# A nanobody interface with NAD(P)H-hydrate dehydratase

The starting design was a 119-residue nanobody that lay across helices and adjoining loops of NAD(P)H-hydrate dehydratase from Blautia sp. OF09-25XD, touching it with all three CDRs and part of the framework.

Starting nanobody: QVKLQESGGGLVQPGESLTLSCAVSVRDFSALLSGWYRQAPGKQREMVASILRRGRTLYLDSVKGRFTVSRDNTKNTVKLQMNSLKPEDTAIYYCNAEGMYRGRAEDYWGQGTQVTVSS

Target: MGGRCCCGTGTFQKPDGKRTARFTVQHTEVPLVLDADALNLIAEDAEILSGCRAEKILTPHVGELARLLHMTIAECQRDPAGSAGRAAEKYQACCVRKDSVTVTAEEGREQYYINTSGSSALATAGSGDVLAGITGAFAAKRQCEKNEKKISLAKTAALAAYAHGKAGEAAEEKSSASYVTASEIIRGLQSI

Backbone model:
């Protein structure tokens, strides 16, 4: 019914400003992954999201999550599932709360996904950018699936977080360093 | 127009209790998150208690066990029961209702009610 499958996703990490962010959000028909500076703009003014018809995935680290919720980082750290769930409800979105243990929450659900993959070696510059990209790719693939085979957006995002962690583990095994770069994580995805 | 109206503030002694009430005239309040924030002079506004659509609550650590937030979607009210009040609870308390509803971002705040705990 409705339309043909439209493969694709929008990932917004560094919009030029609120006007550009609002225009893109209002005209996007594919799932949106909202990260980085886009989250900070939304935290300042949620009206950026008004009129958005697309499914949304938020990928905040704990500091960005605290800003989105008008809470302290300590408050968000004390209840990872609660803070992720509140953001999902506030923004009618899937929330991937990135921390040492990533939690994925979906609006309207009381259950959460807890990521068991990855290691401290993933705490490097650009690792969050890679996660946002993997999440976008998984969401785009989901968008092309037949409805009876389509898993939830939250499960899709949780699988992306898992794949990100497994790729980092694979890259760490090939490296003797105590951390991995974003480029090494991307290469690790090719081996898993 | 006034969409949220707080009441129940006042001057009390340490250890006493107050009940704040927020009358909500926002259509479809049941679809929004709600809660209470406070702002003391010279400080930033902080979340005190939040209550989600399905009743899950979040509290500021310093008020846990003393404060209880509740909502009644049939009467369109949000309440904050404040027990064992301390001088550091002195602030203007604001009721809030927020979230996404029917594709629009909603963010409503009351005008505030003063709570003063003497000494």
């Amino acid at each position: 019914m409705g339309g043909r499958c439209c493969c694709g996703t929008g990932t917004f990490q560094k919009p030029d400003g609120k006007r550009t962010a609002r225009f893109t959000v209002q005209h996007t028909e594919v799932p949106l992954v909202l990260d980085a500076d886009a989250l900070n703009l939304i935290a300042e003014d949620a009206e950026i999201l008004s009129g958005c018809r697309a499914e949304k995935i938020l990928t905040p680290h704990v500091g960005e999550l605290a800003r989105l919720l008008h809470m302290t980082i300590a408050e968000c750290q004390r209840d990872p599932a609660g803070s992720a769930g509140r953001a999902a409800e506030k923004y009618q979105a899937c929330c991937v709360r990135k921390d040492s243990v990533t939690v994925t929450a979906e609006e309207g659900r009381e259950q959460y996904y807890i990521n068991t993959s990855g290691s401290s070696a993933l705490a490097t510059a650009g690792s969050g950018d890679v996660l946002a990209g993997i999440t976008g790719a998984f969401a785009a693939k989901r968008q092309c699936e037949k409805n009876e085979k389509k898993i939830s957006l939250a499960k899709t995002a949780a699988l992306a977080a898992y794949a990100h962690g497994k790729a980092g583990e694979a890259a760490e095994e090939k490296s003797s360093a105590s951390y991995v770069t974003a480029s090494e994580i991307i290469r690790g995805l090719q081996s898993i | 127009q006034v969409k949220l109206q707080e009441s129940g503030g006042g001057l009390v002694q340490p250890g006493e209790s107050l009940t704040l009430s927020c009358a909500v005239s926002v259509r479809d309040f049941s679809a929004l998150l709600s809660g209470w924030y406070r702002q003391a002079p010279g400080k930033q506004r902080e979340m005190v208690a939040s209550i989600l659509r399905r009743g899950r609550t979040l509290y500021l650590d310093s008020v846990k066990g003393r404060f209880t937030v509740s909502r009644d979607n049939t009467k369109n009210t949000v309440k904050l029961q404040m027990n064992s009040l301390k001088p550091e609870d002195t602030a203007i308390y604001y009721c809030n209702a927020e979230g996404m509803y029917r594709g629009r971002a909603e963010d409503y705040w009351g005008q505030g009610t003063q709570v003063t705990v003497s000494s």

Numbering runs sequentially along each chain, without an antibody scheme, and residues are the binder's unless marked as the target's. L33, Y37, S50, L52, L58 and E98 surrounded target R86, on a helix that also carried target E89 and K90. CDR2 reached target D79, E107 and G108, while CDR3 ran past target S50 and G51. All structures and binding effects here are computational predictions that only experiments could confirm.

## The CDR2 face and CDR3 loop

Trial 1, L58I/G103N, changed a leucine resting on target M71 and R86 and a glycine whose backbone hydrogen-bonded to target G51. Predicted binding was about the same, so the starting design remained the template, the best design so far. I58 traded target M71 for G82, while N103 kept the backbone bond and added packing there.

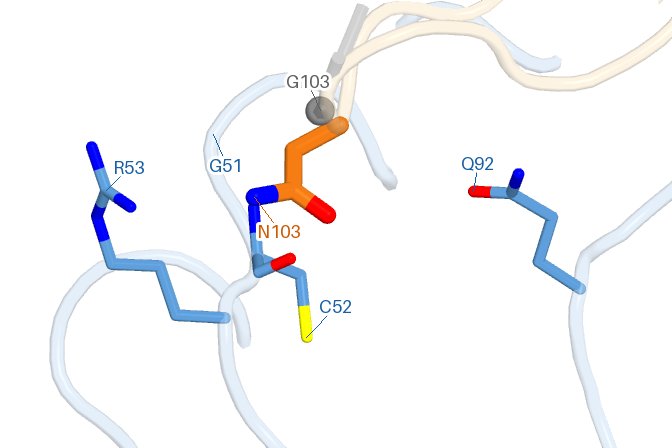
G103N near target G51, C52, R53 and Q92, with the old residue gray, the new one orange and the target blue. Throughout, dashed lines are the polar contacts of just the one model drawn; some don't hold up in repeat predictions, and the text doesn't count them.

Trial 2, L52V/L58R, replaced two leucines flanking target R86, with L52 also touching target E89. The variant was predicted to bind far worse and had no reliable pose. A shorter side chain may have loosened the packing, or the arginine may have repelled target R86.

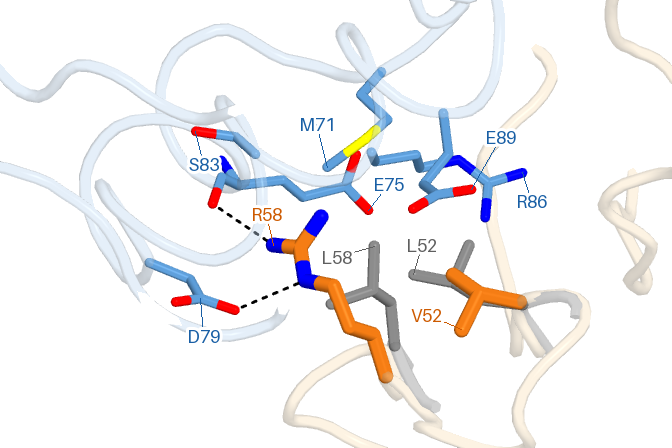
L52V/L58R near target M71, R86 and E89.

In trial 3, R53N/R104S removed one arginine paired with target E107 and another that only grazed target S50. The predicted effect was negative, and the binder's placement became uncertain. Losing the salt bridge seems the likelier cause.

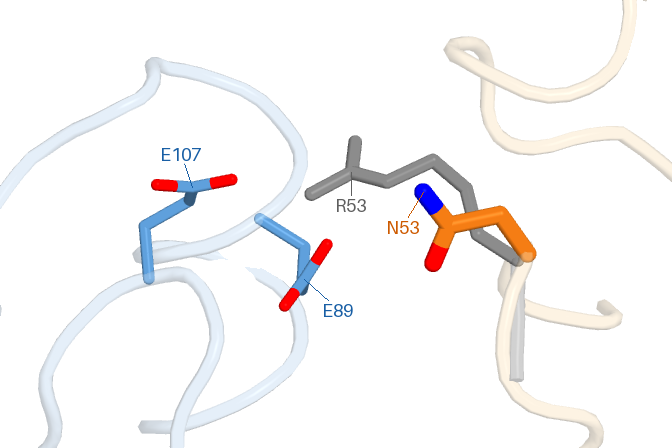
R53N beside target E89 and E107.

Trial 4, L52Y/R53Y, put tyrosines at two positions that lay against target E89. Predicted binding was much worse. No dependable pose emerged, perhaps because the rings crowded the helix or the charge pair with target E107 was gone.

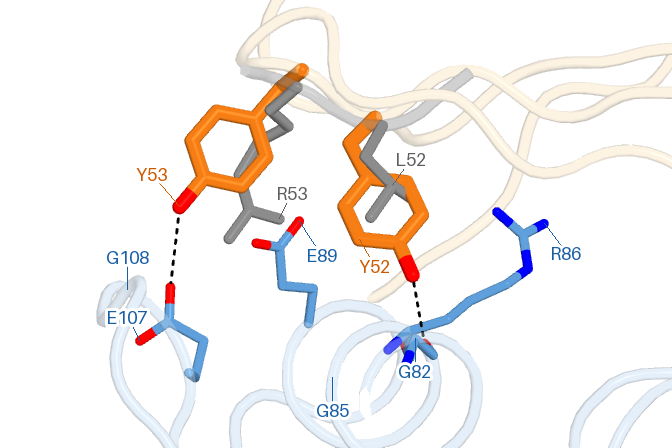
L52Y/R53Y near target G85, R86, E89 and E107.

## The salt bridges and their neighbours

Trial 5, E98R/G103M, altered the glutamate bridging target R86 and K90 and the glycine bonded to target G51. The predicted effect was strongly negative, leaving the binding geometry unresolved. Placing a positive charge between two basic side chains probably turned attraction into repulsion, though the methionine may have contributed.

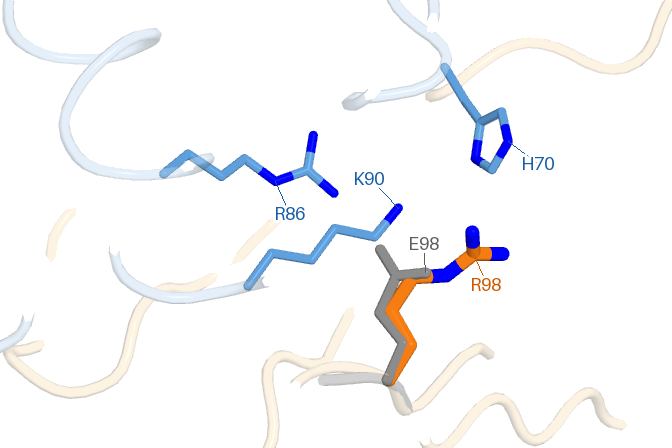
E98R, laid onto the earlier design's pose, near target H70, R86 and K90.

Trial 6, L52I/R53K, changed the leucine on target R86 and E89 and the arginine paired with target E107. This design was predicted to bind worse and could not be placed reliably. Since hydrophobicity and charge were preserved, side-chain shape probably mattered at one or both positions.

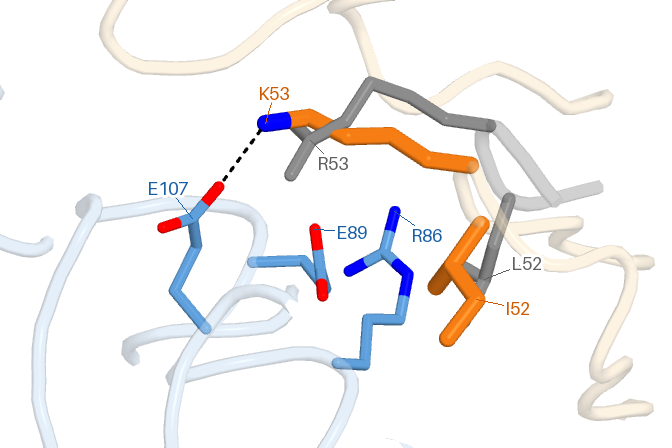
L52I/R53K beside target R86, E89 and E107.

Trial 7, L58R/G103D, introduced charges where leucine had touched target M71 and R86 and glycine had met target G51. The predicted effect was negative, with no settled pose. As in trial 2, an arginine next to target R86 was a plausible liability.

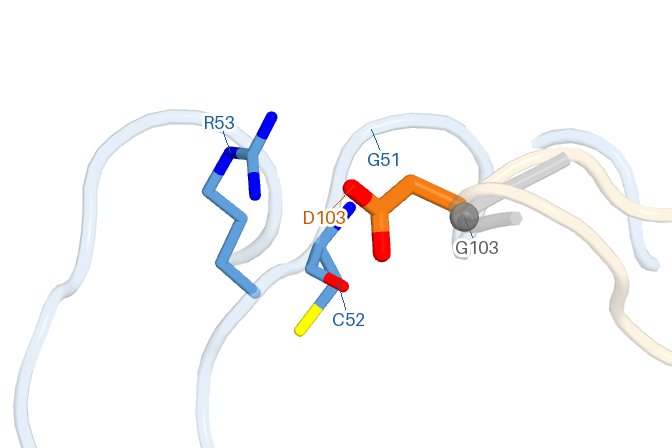
G103D near target G51, C52 and R53.

Trial 8, L33Y/R53G, replaced the CDR1 leucine nestled against target R86, E89 and K90, along with the partner of target E107. The variant was predicted to bind much worse. Its contacts were uncertain, but crowding at 33 or the missing salt bridge could account for this.

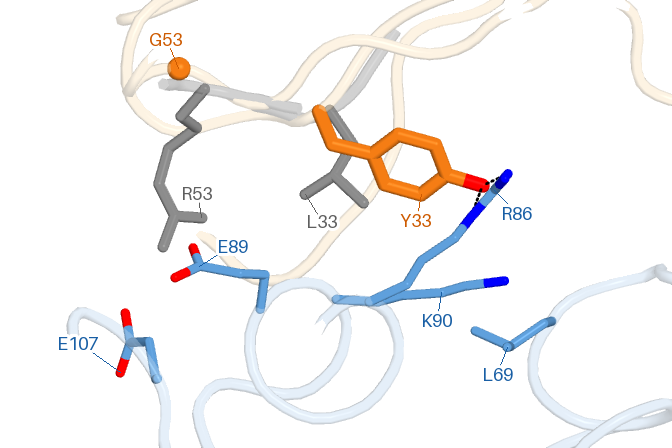
L33Y/R53G near target R86, E89, K90 and E107.

In trial 9, R56F/A105S changed an arginine paired with target D79 and an alanine touching target A46 and S50. The predicted effect was large and negative, and no clear pose remained. Phenylalanine cannot donate a hydrogen bond, so target D79 may have been left without a partner.

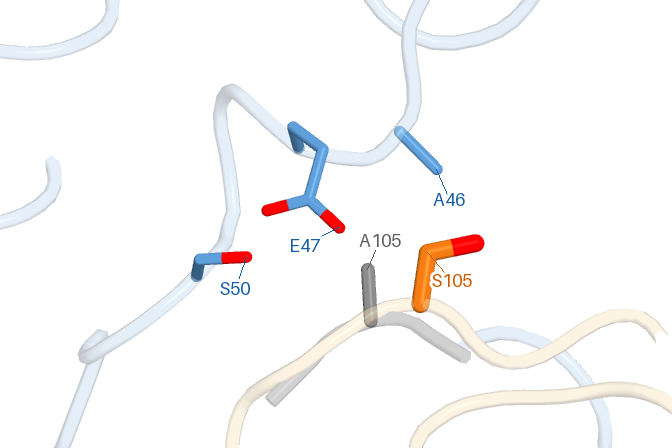
A105S beside target A46, E47 and S50.

Trial 10, G99A/G103Y, replaced two CDR3 glycines, one brushing target K90 and one bonded to target G51. Predicted binding was far worse. There was no trustworthy pose to explain it, although added side chains may have restricted the loop's shape.

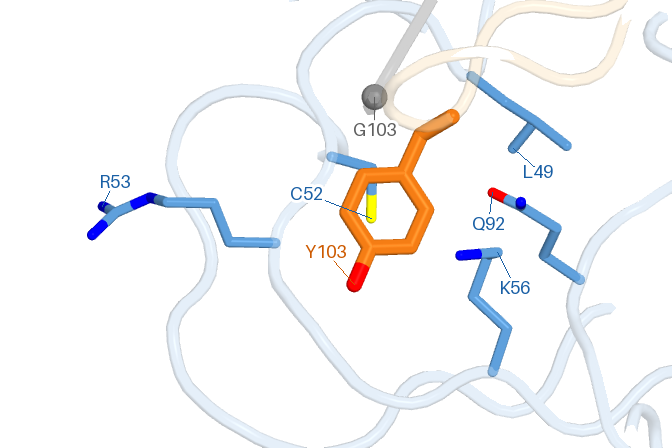
G103Y near target L49, C52 and Q92.

## Around target R86

Trial 11, L58I/N96F, changed the leucine on target M71 and R86 and an asparagine with no consistent target contact. The design was predicted to bind better and became the template. I58 touched target G82 and R86, F96 lay against target R86, and Y37 gained a hydrogen bond to the backbone of target H70. Aromatic rings suit arginine's flat, charged end, and L58I had appeared in the neutral first trial, so F96 plausibly helped, though neither swap was tested alone.

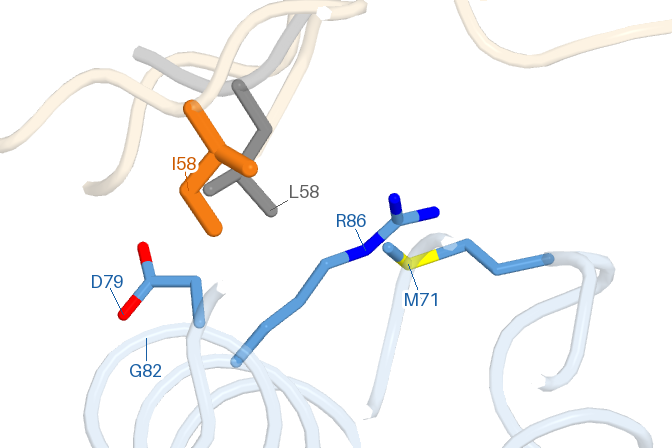
L58I among target M71, D79, G82 and R86.

Trial 12, S50K/R56K, put lysines in place of a serine hydrogen-bonded to target R86 and the arginine paired with target D79. The predicted effect was strongly negative, and the pose was undetermined. A long, positive side chain at 50 probably fitted poorly beside target R86.

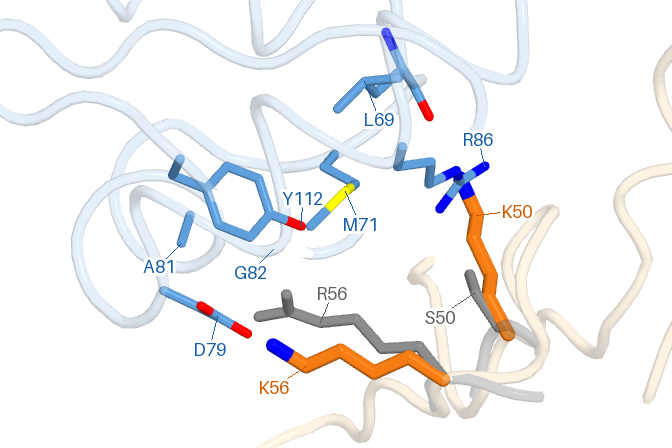
S50K/R56K, laid onto the earlier design's pose, near target M71, D79 and R86.

Trial 13, F96N/A105L, replaced the ring on target R86 and the alanine touching target A46, E47 and S50. The variant was predicted to bind worse. N96 made no lasting contact, and L105 reached target K90 but lost the backbone bond to target S50. L33 also left target R86, and Y37 lost its bonds to target L69 and H70, suggesting a wider loosening that either swap could have caused.

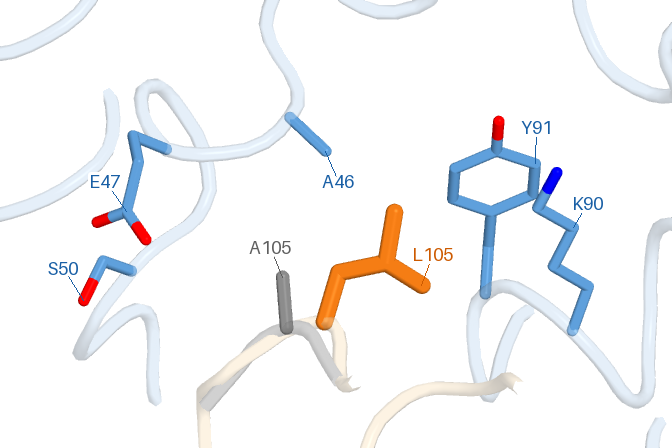
A105L near target A46, E47, S50 and K90.

## The target's flanking loops

Trial 14, S50T/R54H, changed the serine on target R86 and an arginine bonded to the backbone of target G108. The predicted effect was positive, and both swaps entered the template. T50 preserved the serine's contacts, while H54 hydrogen-bonded to target E89 and lay along target G108, R109 and E110. Broader loop contact or a snugger fit from threonine's methyl group may explain the gain.

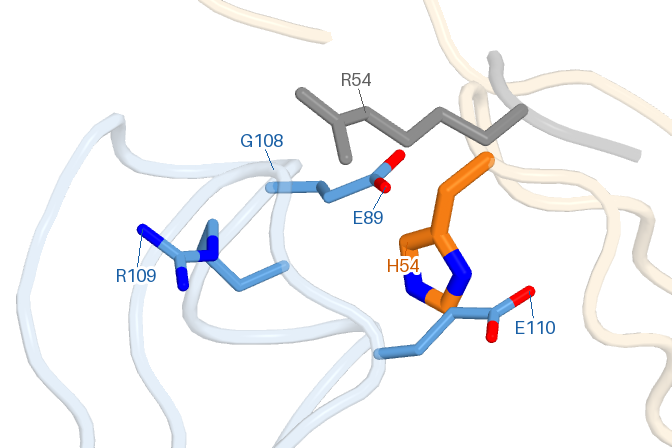
R54H beside target E89, G108, R109 and E110.

Trial 15, R56Y/A105P, replaced the arginine on target D79, A81 and G82 and the alanine on target A46 and S50. This design was predicted to bind better and became the template. Y56 packed against target D79 and G82 and hydrogen-bonded to the aspartate, which phenylalanine in trial 9 could not have done. P105 gave up a backbone hydrogen bond but rested on target A46, E47 and S50, while M100 left target L49. Tyrosine's packing or a stiffer CDR3 may have outweighed those losses.

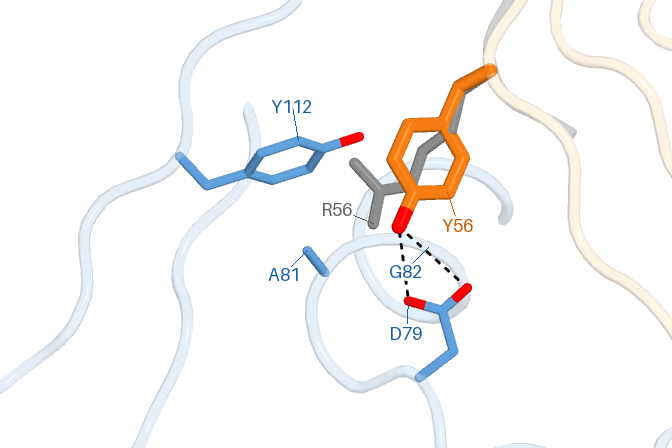
R56Y near target D79, A81, G82 and Y112.

## Along the central helix

Trial 16, L33R/G103L, changed the leucine against target R86, E89 and K90 and the glycine at target G51. Predicted binding was far worse, with no convincing placement. Arginine may have been repelled by the two basic residues, or leucine may have distorted CDR3.

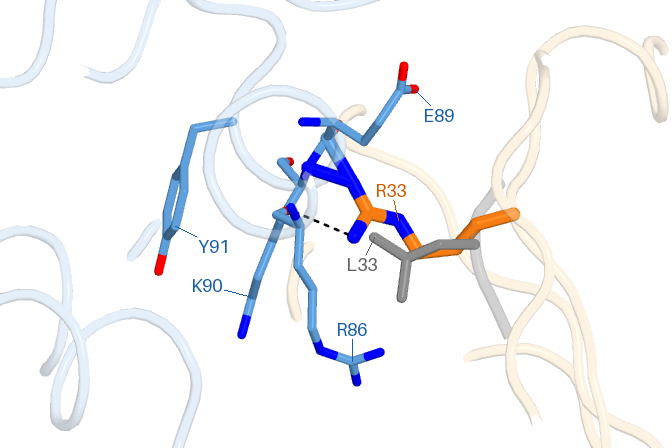
L33R beside target R86, E89, K90 and Y91.

Trial 17, I58Q/G103N, altered the isoleucine on target G82 and R86 and that same glycine. The predicted effect was strongly negative. Q58 no longer touched target R86, and M47 lost target M71, whereas N103 kept its backbone bond and touched target G51 and C52. Because G103N had also been in the neutral first trial, lost hydrophobic packing at 58 is the likelier explanation.

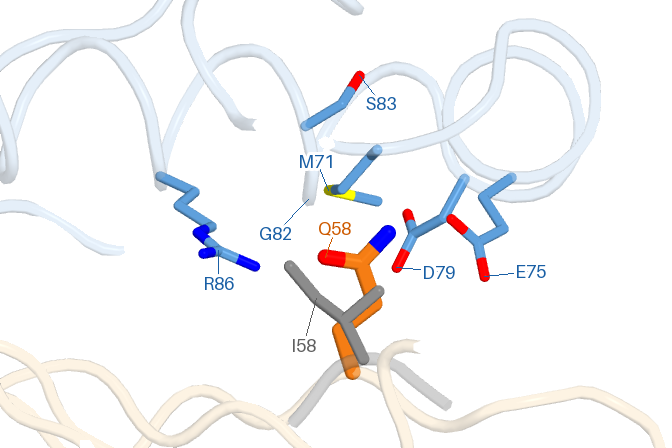
I58Q near target M71, G82 and R86.

Trial 18, T50S/E98I, replaced the threonine bonded to target R86 and the glutamate bridging target R86 and K90. The variant was predicted to bind much worse and lacked a reliable pose. Serine had served at 50 in earlier templates, which points toward the missing negative charge.

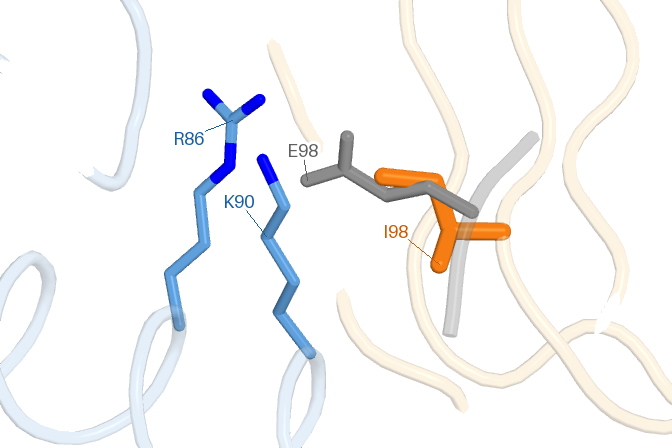
E98I, laid onto the earlier design's pose, beside target R86 and K90.

## The whole interface

The best design was the template from trial 15, carrying S50T/R54H/R56Y/L58I/N96F/A105P. It was predicted to bind far better than the starting design, with a confidently modelled interface.

Final nanobody: QVKLQESGGGLVQPGESLTLSCAVSVRDFSALLSGWYRQAPGKQREMVATILRHGYTIYLDSVKGRFTVSRDNTKNTVKLQMNSLKPEDTAIYYCFAEGMYRGRPEDYWGQGTQVTVSS

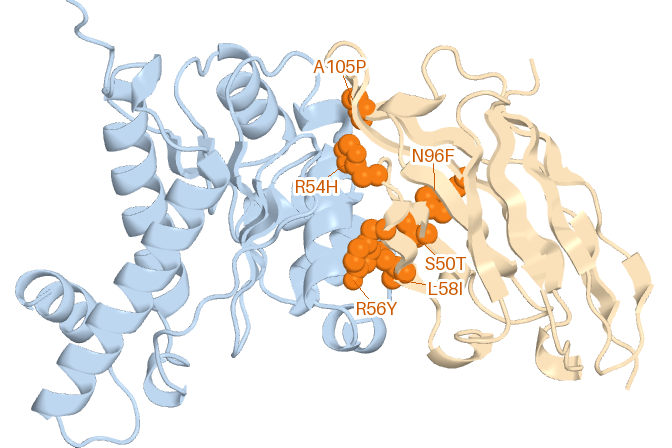
The final complex, with the target pale blue, the binder pale orange and side chains that differ from the start as orange spheres.

The predictions favor a binder that encloses target R86. That means aliphatic side chains at 33, 52 and 58, an aromatic ring at 96, hydrogen bonds from Y37 and a small hydroxyl residue at 50, and a glutamate at 98 that also pairs with target K90.

At the rim, they favor R53 facing target E107, D61 facing target R78, histidine at 54 against target G108, and a hydrogen-bond donor such as tyrosine at 56 for target D79. In CDR3, the preferred arrangement has M100 on target Y91 and Q92, glycine or possibly asparagine at 103, and proline at 105.

The predictions argue against positive charge at 33, 50, 58 or 98, a polar residue at 58, replacement of L52, R53 or E98, and bulky hydrophobic residues at 103. Because every trial paired two swaps, these preferences for single positions remain inferences.